Engineer: The target is translation initiation factor IF-3 from Candidatus Desantisbacteria.

Target sequence: MRINEAIRAMEVRVIDETGQQAGVMTVQEALKIAREKGLDLIQIAESAIPPVCKFGEYGKYKYELEKREKLLKKKQRVIEVKEVRIRPQISEHDLQIKMRNIRRFLEEGCRVKINLVFKGRQMEHQELGSKILQRLETELGSLFIVEQQPRLEGTSRIAILAPKR

Starting minibinder: SQAEAYREVKREFAKLSPAAAREVEELESSLRALGGDLDREEDAEAMFDLLMFHNPELMDEVLRRLN

Structure prediction before any mutation:
Amino acid sequence: MRINEAIRAMEVRVIDETGQQAGVMTVQEALKIAREKGLDLIQIAESAIPPVCKFGEYGKYKYELEKREKLLKKKQRVIEVKEVRIRPQISEHDLQIKMRNIRRFLEEGCRVKINLVFKGRQMEHQELGSKILQRLETELGSLFIVEQQPRLEGTSRIAILAPKR
Amino acid sequence: SQAEAYREVKREFAKLSPAAAREVEELESSLRALGGDLDREEDAEAMFDLLMFHNPELMDEVLRRLN
Repeated sequence: MRINEAIRAMEVRVIDETGQQAGVMTVQEALKIAREKGLDLIQIAESAIPPVCKFGEYGKYKYELEKREKLLKKKQRVIEVKEVRIRPQISEHDLQIKMRNIRRFLEEGCRVKINLVFKGRQMEHQELGSKILQRLETELGSLFIVEQQPRLEGTSRIAILAPKR
Repeated sequence: SQAEAYREVKREFAKLSPAAAREVEELESSLRALGGDLDREEDAEAMFDLLMFHNPELMDEVLRRLN
């Protein structure tokens, strides 16, 4: 995390200590305002252009941010969920395409929502759906853990798979 | 995407309380006033960091719910 003179952008987007926008300005202008307030200029988002900065007391938050930084970065990376919709009567060809996509998403570190979509209310569609779920476990089971077991939600059976660490 | 992840986090803030929802909306409004676009990956990522810095206890609770 960069603060004050360590910030290397020409312009920054500033949010003040209360969470209100203070404007887009040069780093020098932002530093002047922070100094007048007796606060630090803290670069919040490193990848944003122009960078987002906030006025605040860095020392007060450094300890708490360090404790939470690992958890936040992990959650940001694993929050992303890809949905794969599968009809129970899917052809073998189309199923292989879906399986390839599921594999790719898991290898990219994404969670995968498996959405088995049923047309109508026929009981035989539930059995076909179970066979598809069994195939996922057989062919891709080494790549995932089951975060949410398959369950009926409306006219769909929903499972959530997380990539193995 | 970060934009999709941010929208999920925002929904969880709204489930916690109306006050939590308002805090998110106020920070969003501030970022948008500065030219932010929450469909952009960089600006969605900025919202995560702003929420963590601004109210870390609420962000902790939301991250626990998404786990």

All structures and binding effects here are computed predictions, not experimental measurements.

What does lysine in place of Leu34, in the binder's second helix, do?

Analyst: That mutant comes out far behind in the prediction. Leu34 nestles among the target's Arg13, Ile15, Gln21, Gly23 and Val24, whereas with lysine the binder cannot be placed reliably. Burying a charge beside Ile15 and Arg13 is probably costly.

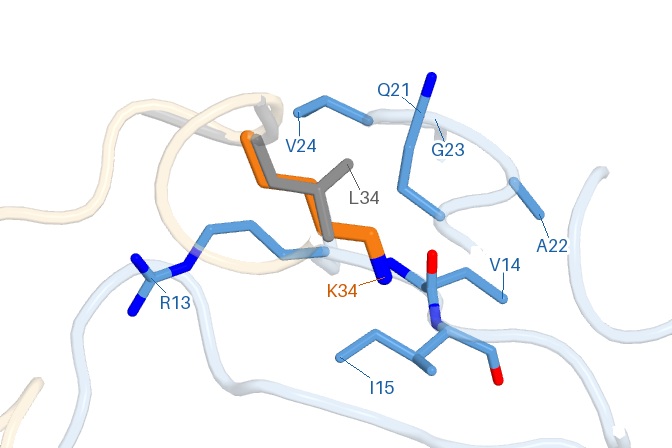
Lysine (orange) in place of Leu34 (gray), overlaid on the earlier pose, with target residues including Arg13, Ile15 and Val24 in blue. These views use one predicted model apiece and draw its polar contacts as dashes; some don't hold up in repeat predictions, and the text doesn't count them.

Engineer: And aspartate in place of Leu34?

Analyst: It is also expected to hurt badly, again leaving no dependable pose. A negative charge might have suited the target's Arg13, but both charges fail, suggesting that this patch needs a nonpolar side chain. The starting design remains the incumbent.

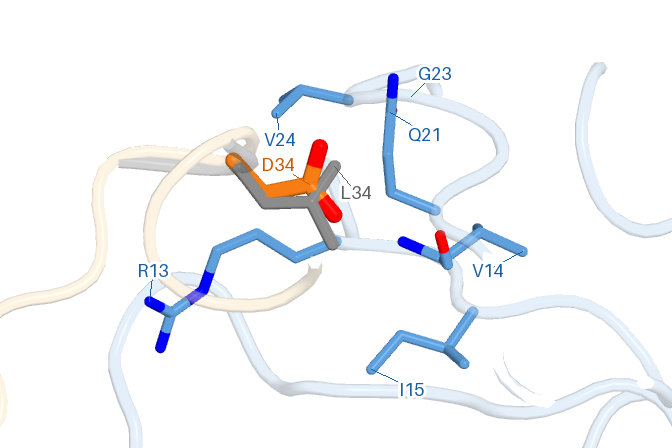
Aspartate in place of Leu34, overlaid on the earlier pose beside the target's Arg13, Ile15 and Gln21.

Engineer: What about tyrosine in place of Ser1, at the binder's amino terminus?

Analyst: The prediction is about level, so serine stays. Ser1 grazes the target's Glu80, while tyrosine rests against its Val81. A contact from a potentially mobile chain end may be worth little.

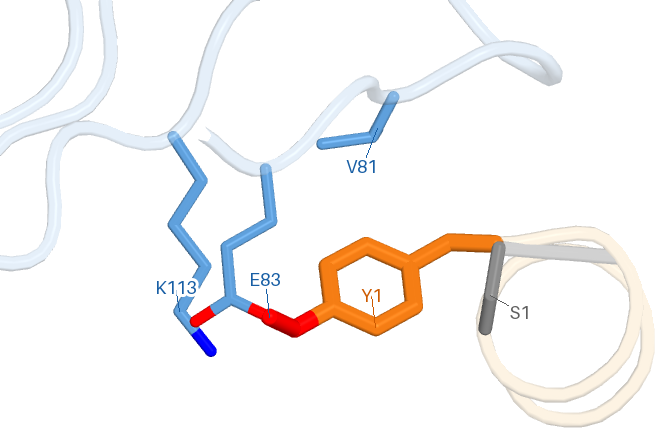
Tyrosine in place of Ser1 near the target's Val81, Glu83 and Lys113, with the old binder overlaid on the new pose.

Engineer: Glutamine in place of His54, in the third helix?

Analyst: This mutant is more likely to bind, by the model, and becomes the incumbent. Histidine only brushes the target's Thr18, Gly19 and Lys54; glutamine hydrogen-bonds to that lysine and the Thr18 backbone. Its flexible amide, both donor and acceptor, apparently outweighs the loss of binder Glu45's bond to target Ser47 and binder Leu50's contact with target Val52.

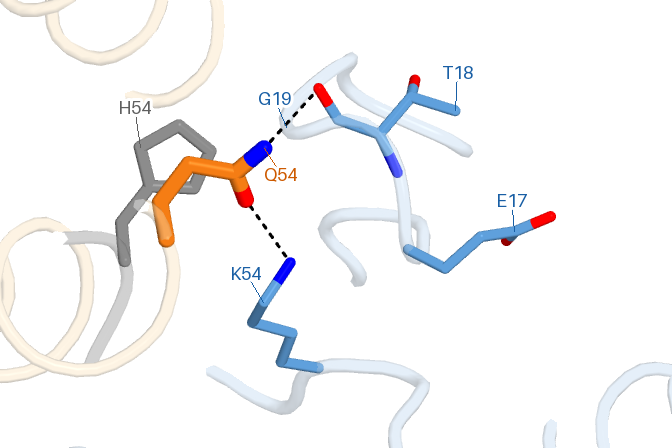
Glutamine in place of His54, with the target's Glu17, Thr18, Gly19 and Lys54.

Engineer: How does arginine in place of Glu26, in the second helix, fare?

Analyst: It is expected to help and is carried forward. Glutamate hardly reaches the target's Gly19 and Gln20, whereas arginine hydrogen-bonds to the backbone of Thr18 in the same loop. A long donor can reach a carbonyl oxygen, which plausibly explains the gain.

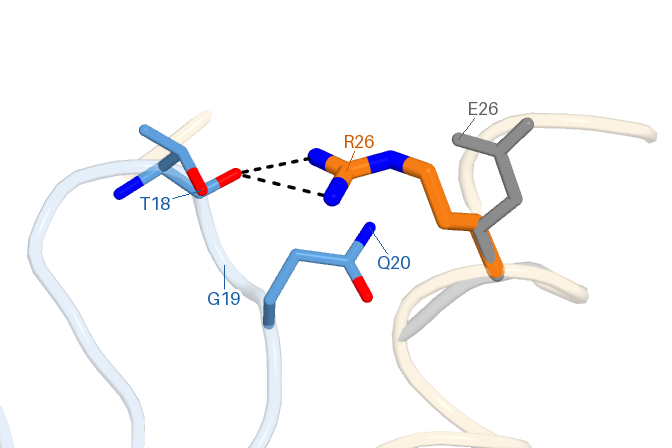
Arginine in place of Glu26 by the target's Thr18, Gly19 and Gln20, with the old binder overlaid on the new pose.

Engineer: Isoleucine in place of Phe48, in the third helix?

Analyst: Predicted binding hardly moves, and the incumbent stands. Neither side chain keeps a lasting contact with the target. Binder Gln54 adds a hydrogen bond to the target's Glu17 backbone, without evident benefit.

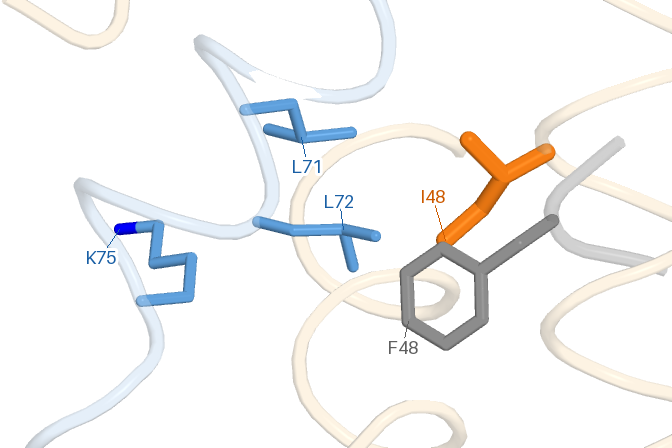
Isoleucine in place of Phe48, with the target's Leu71, Leu72 and Lys75.

Engineer: What about alanine in place of Leu31 together with phenylalanine in place of Ala46, in the second and third helices?

Analyst: The pair is far less likely to bind, by the model, and is dropped. Leu31 leans on the target's Val52, and Ala46 skims its Ile44, Ala45 and Val52; the mutant has no trustworthy pose. Alanine may leave a hollow or the ring may crowd the interface, but neither mutation can be blamed separately.

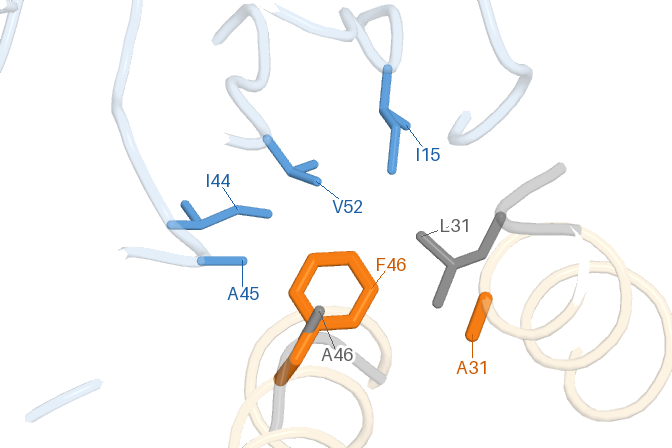
Alanine in place of Leu31 and phenylalanine in place of Ala46, with the target's Ile15, Ile44, Ala45 and Val52.

Engineer: Leucine in place of Met52, in the third helix?

Analyst: It roughly ties in the prediction, so methionine remains. Both lie against the target's Arg68, whose hydrocarbon stretch seems to accept either nonpolar shape.

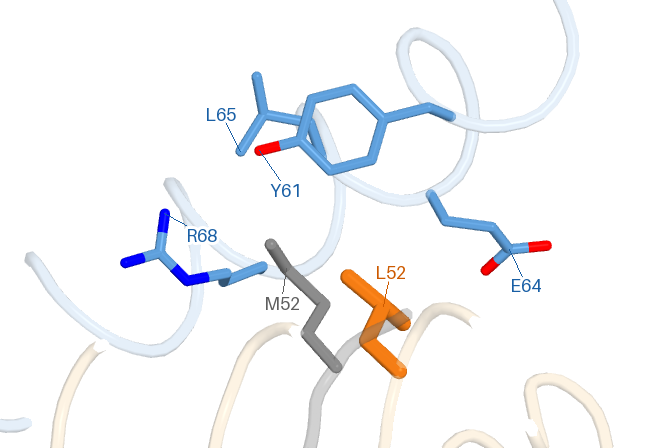
Leucine in place of Met52, with the target's Tyr61, Glu64, Leu65 and Arg68.

Engineer: And lysine in place of Asp49, on that same helix?

Analyst: This one comes out ahead in the prediction and takes over as incumbent. Aspartate sits against the target's Ile44; lysine keeps that contact and hydrogen-bonds to the Ile44 backbone. Its long carbon chain and donor tip probably suit both parts of that residue.

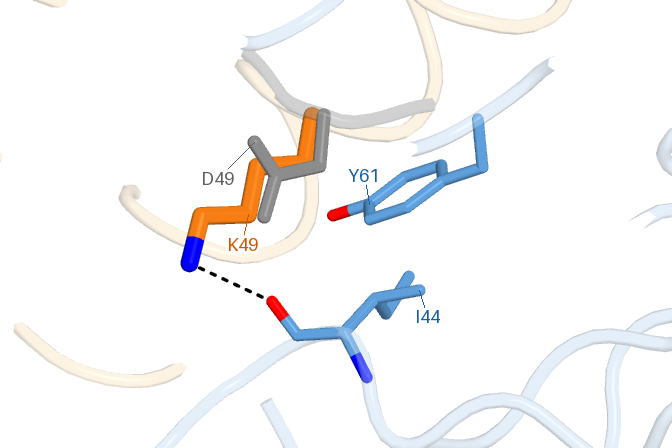
Lysine in place of Asp49, with the target's Ile44 and Tyr61.

Engineer: Histidine in place of Glu45, a turn earlier?

Analyst: The mutation is expected to hurt, so glutamate stays. Glu45 lies near the target's like-charged Glu46, while histidine just grazes its Glu69. Elsewhere, binder Lys49 gains a salt bridge to target Glu69, binder Phe53 trades target Gly56 for Leu65, and binder Pro56 leaves target Glu64. Removing a repulsion should be favorable, so these contacts don't readily explain the setback.

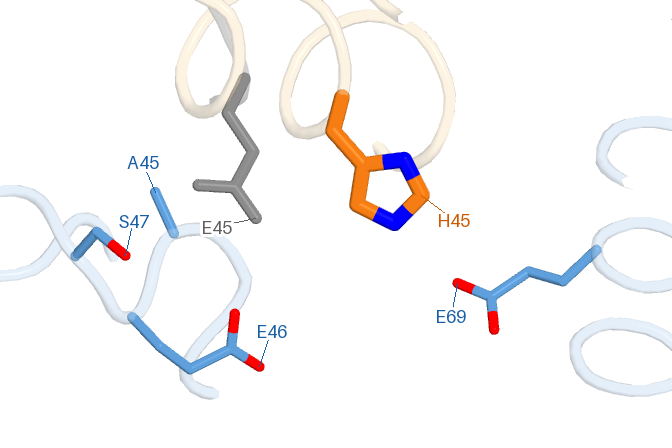
Histidine in place of Glu45, with the target's Ala45, Glu46, Ser47 and Glu69.

Engineer: How about glutamate in place of Gln54, plus glutamine in place of Asn67 at the binder's tail?

Analyst: Together they make little predicted difference, and neither is kept. Position 54 swaps its hydrogen bonds with the target's Thr18 and Lys54 for a salt bridge to that lysine, and binder Phe53 loses target Gly56. Position 67 stays loosely near the target's Lys75. The bridge may offset the lost bonds, though the pairing obscures individual effects.

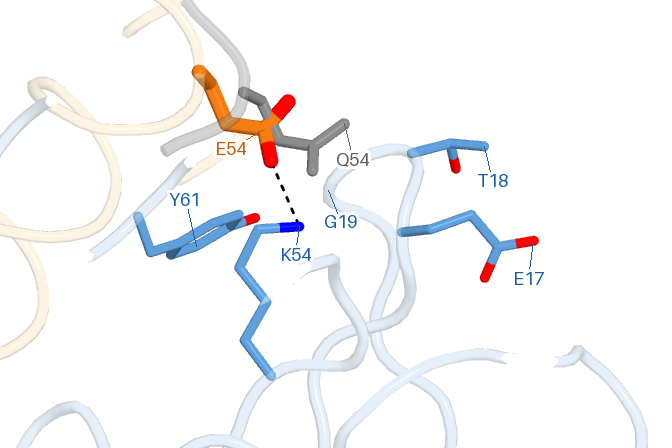
Glutamate in place of Gln54, with target residues including Thr18, Lys54 and Tyr61.

Engineer: Serine in place of Glu42, early in the third helix?

Analyst: It is about as likely to bind, by the model, and is not adopted. Either residue meets the target's Ser47 and Ala48, so the charge seems dispensable. Binder Leu50 also picks up a contact with target Lys54.

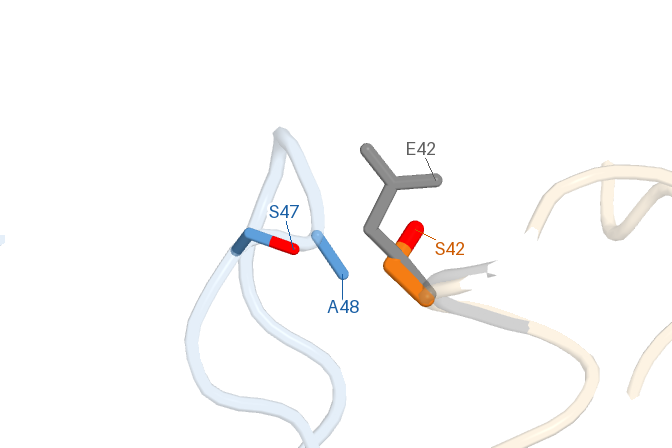
Serine in place of Glu42 by the target's Ser47 and Ala48, with the old binder overlaid on the new pose.

Engineer: Tryptophan in place of Arg64, in the fourth helix?

Analyst: No real change is expected, and arginine stays. Neither residue engages the target steadily, so the large ring presumably has nothing to cover. Binder Phe53 loses its contact with target Gly56 at no apparent cost.

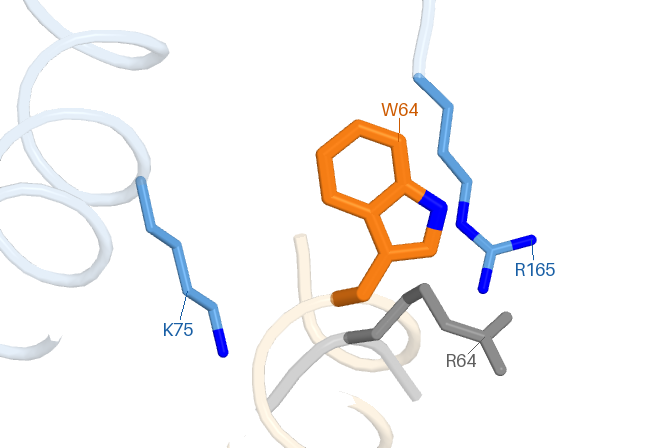
Tryptophan in place of Arg64, with the target's Lys75 and Arg165.

Engineer: What does isoleucine in place of Ser30, in the second helix, do?

Analyst: It falls far behind the incumbent in the prediction. Serine hydrogen-bonds to the backbone of the target's Gly19 and Gln21. Isoleucine presses against the target's Ile15, Gln20 and Gln21 but has no hydroxyl for those bonds. Its neighbors shift too: binder Arg26 switches from target Thr18 to Gly19, and binder Leu27 and Ala33 lose their hold on that loop. New bonds from the binder's backbone to target Arg13 don't compensate. A small polar residue seems to fit here, and serine stays.

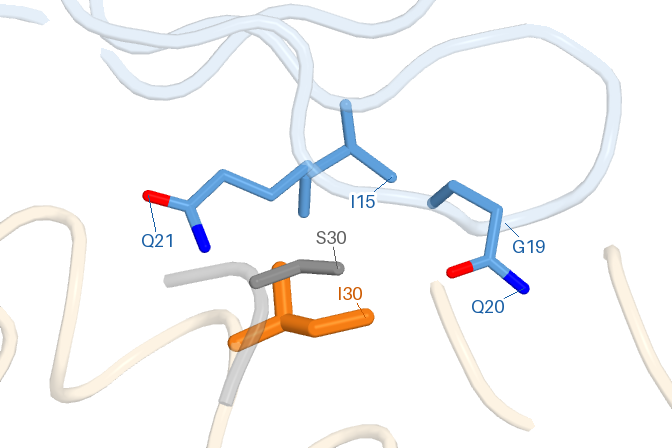
Isoleucine in place of Ser30, with the target's Ile15, Gly19, Gln20 and Gln21.

Engineer: Isoleucine in place of Phe53, in the third helix?

Analyst: The two come out about even in the prediction, so phenylalanine remains. Isoleucine retains the target's Lys54 and Tyr61 while exchanging its Gly56 and Lys60 for Leu65. Among other shifts, binder Lys49 and Met52 reach target Glu69. Nonpolar bulk may matter more here than an aromatic ring.

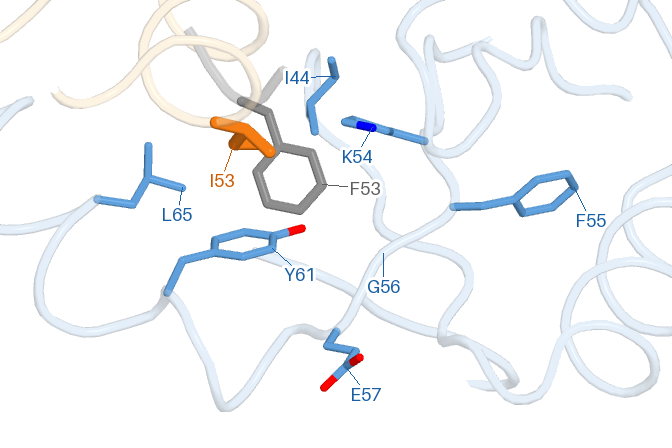
Isoleucine in place of Phe53, with target residues including Lys54, Gly56, Tyr61 and Leu65.

Engineer: And glycine in place of Glu42 with isoleucine in place of Phe48, both in the third helix?

Analyst: The combination is expected to help and becomes the incumbent. Glycine only skims the target's Ser47 and Ala48, where glutamate made firmer contact, and isoleucine now meets its Leu72. Binder Glu45 regains its hydrogen bond to target Ser47, and binder Lys49 reaches target Met1 and Glu69, though binder Pro56 leaves target Glu64. Removing a side chain may let the helix settle differently. However, Ile48 alone was neutral in an earlier incumbent and Gly42 never appears alone, so the credit belongs to the pair.

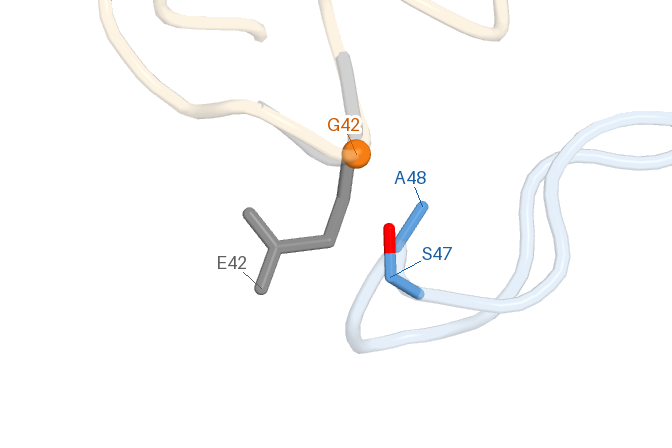
Glycine in place of Glu42 by the target's Ser47 and Ala48, with the old binder overlaid on the new pose.

Engineer: Which design ranks highest overall?

Analyst: The one carrying Arg26, Gly42, Ile48, Lys49 and Gln54. It comes out far ahead of the start in the prediction, with a confidently modelled interface.

Its sequence: SQAEAYREVKREFAKLSPAAAREVERLESSLRALGGDLDREGDAEAMIKLLMFQNPELMDEVLRRLN

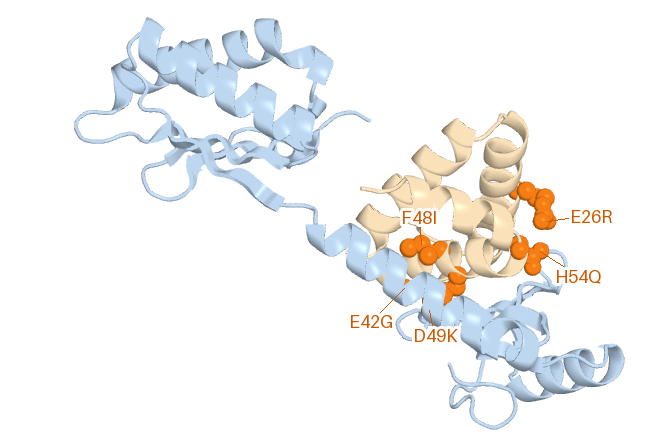
The whole final complex, with the target pale blue, the binder pale orange and side chains that differ from the start as orange spheres.

Engineer: So what does this target want from a binder?

Analyst: The predictions favor hydrogen-bond donors facing the target's backbone from Glu17 to Gln21: a long arginine at binder position 26, a small serine at 30 and glutamine at 54. They also favor lysine at 49, against the target's Ile44 and Glu69, and glycine at 42 paired with isoleucine at 48.

Nonpolar contacts carry much of the rest. Binder Leu34 and Leu50 cover the target's Ile15, phenylalanine or isoleucine at 53 meets its Tyr61, and methionine or leucine at 52 meets its Arg68. Binder Asp43 and Asp60 form modelled salt bridges to target Arg13 and Arg68, though no mutant tests them.

The predictions argue against a charge at binder position 34, isoleucine at 30, histidine at 45, and alanine at 31 combined with phenylalanine at 46. Large aromatic residues at positions 1 and 64 are expected to add little.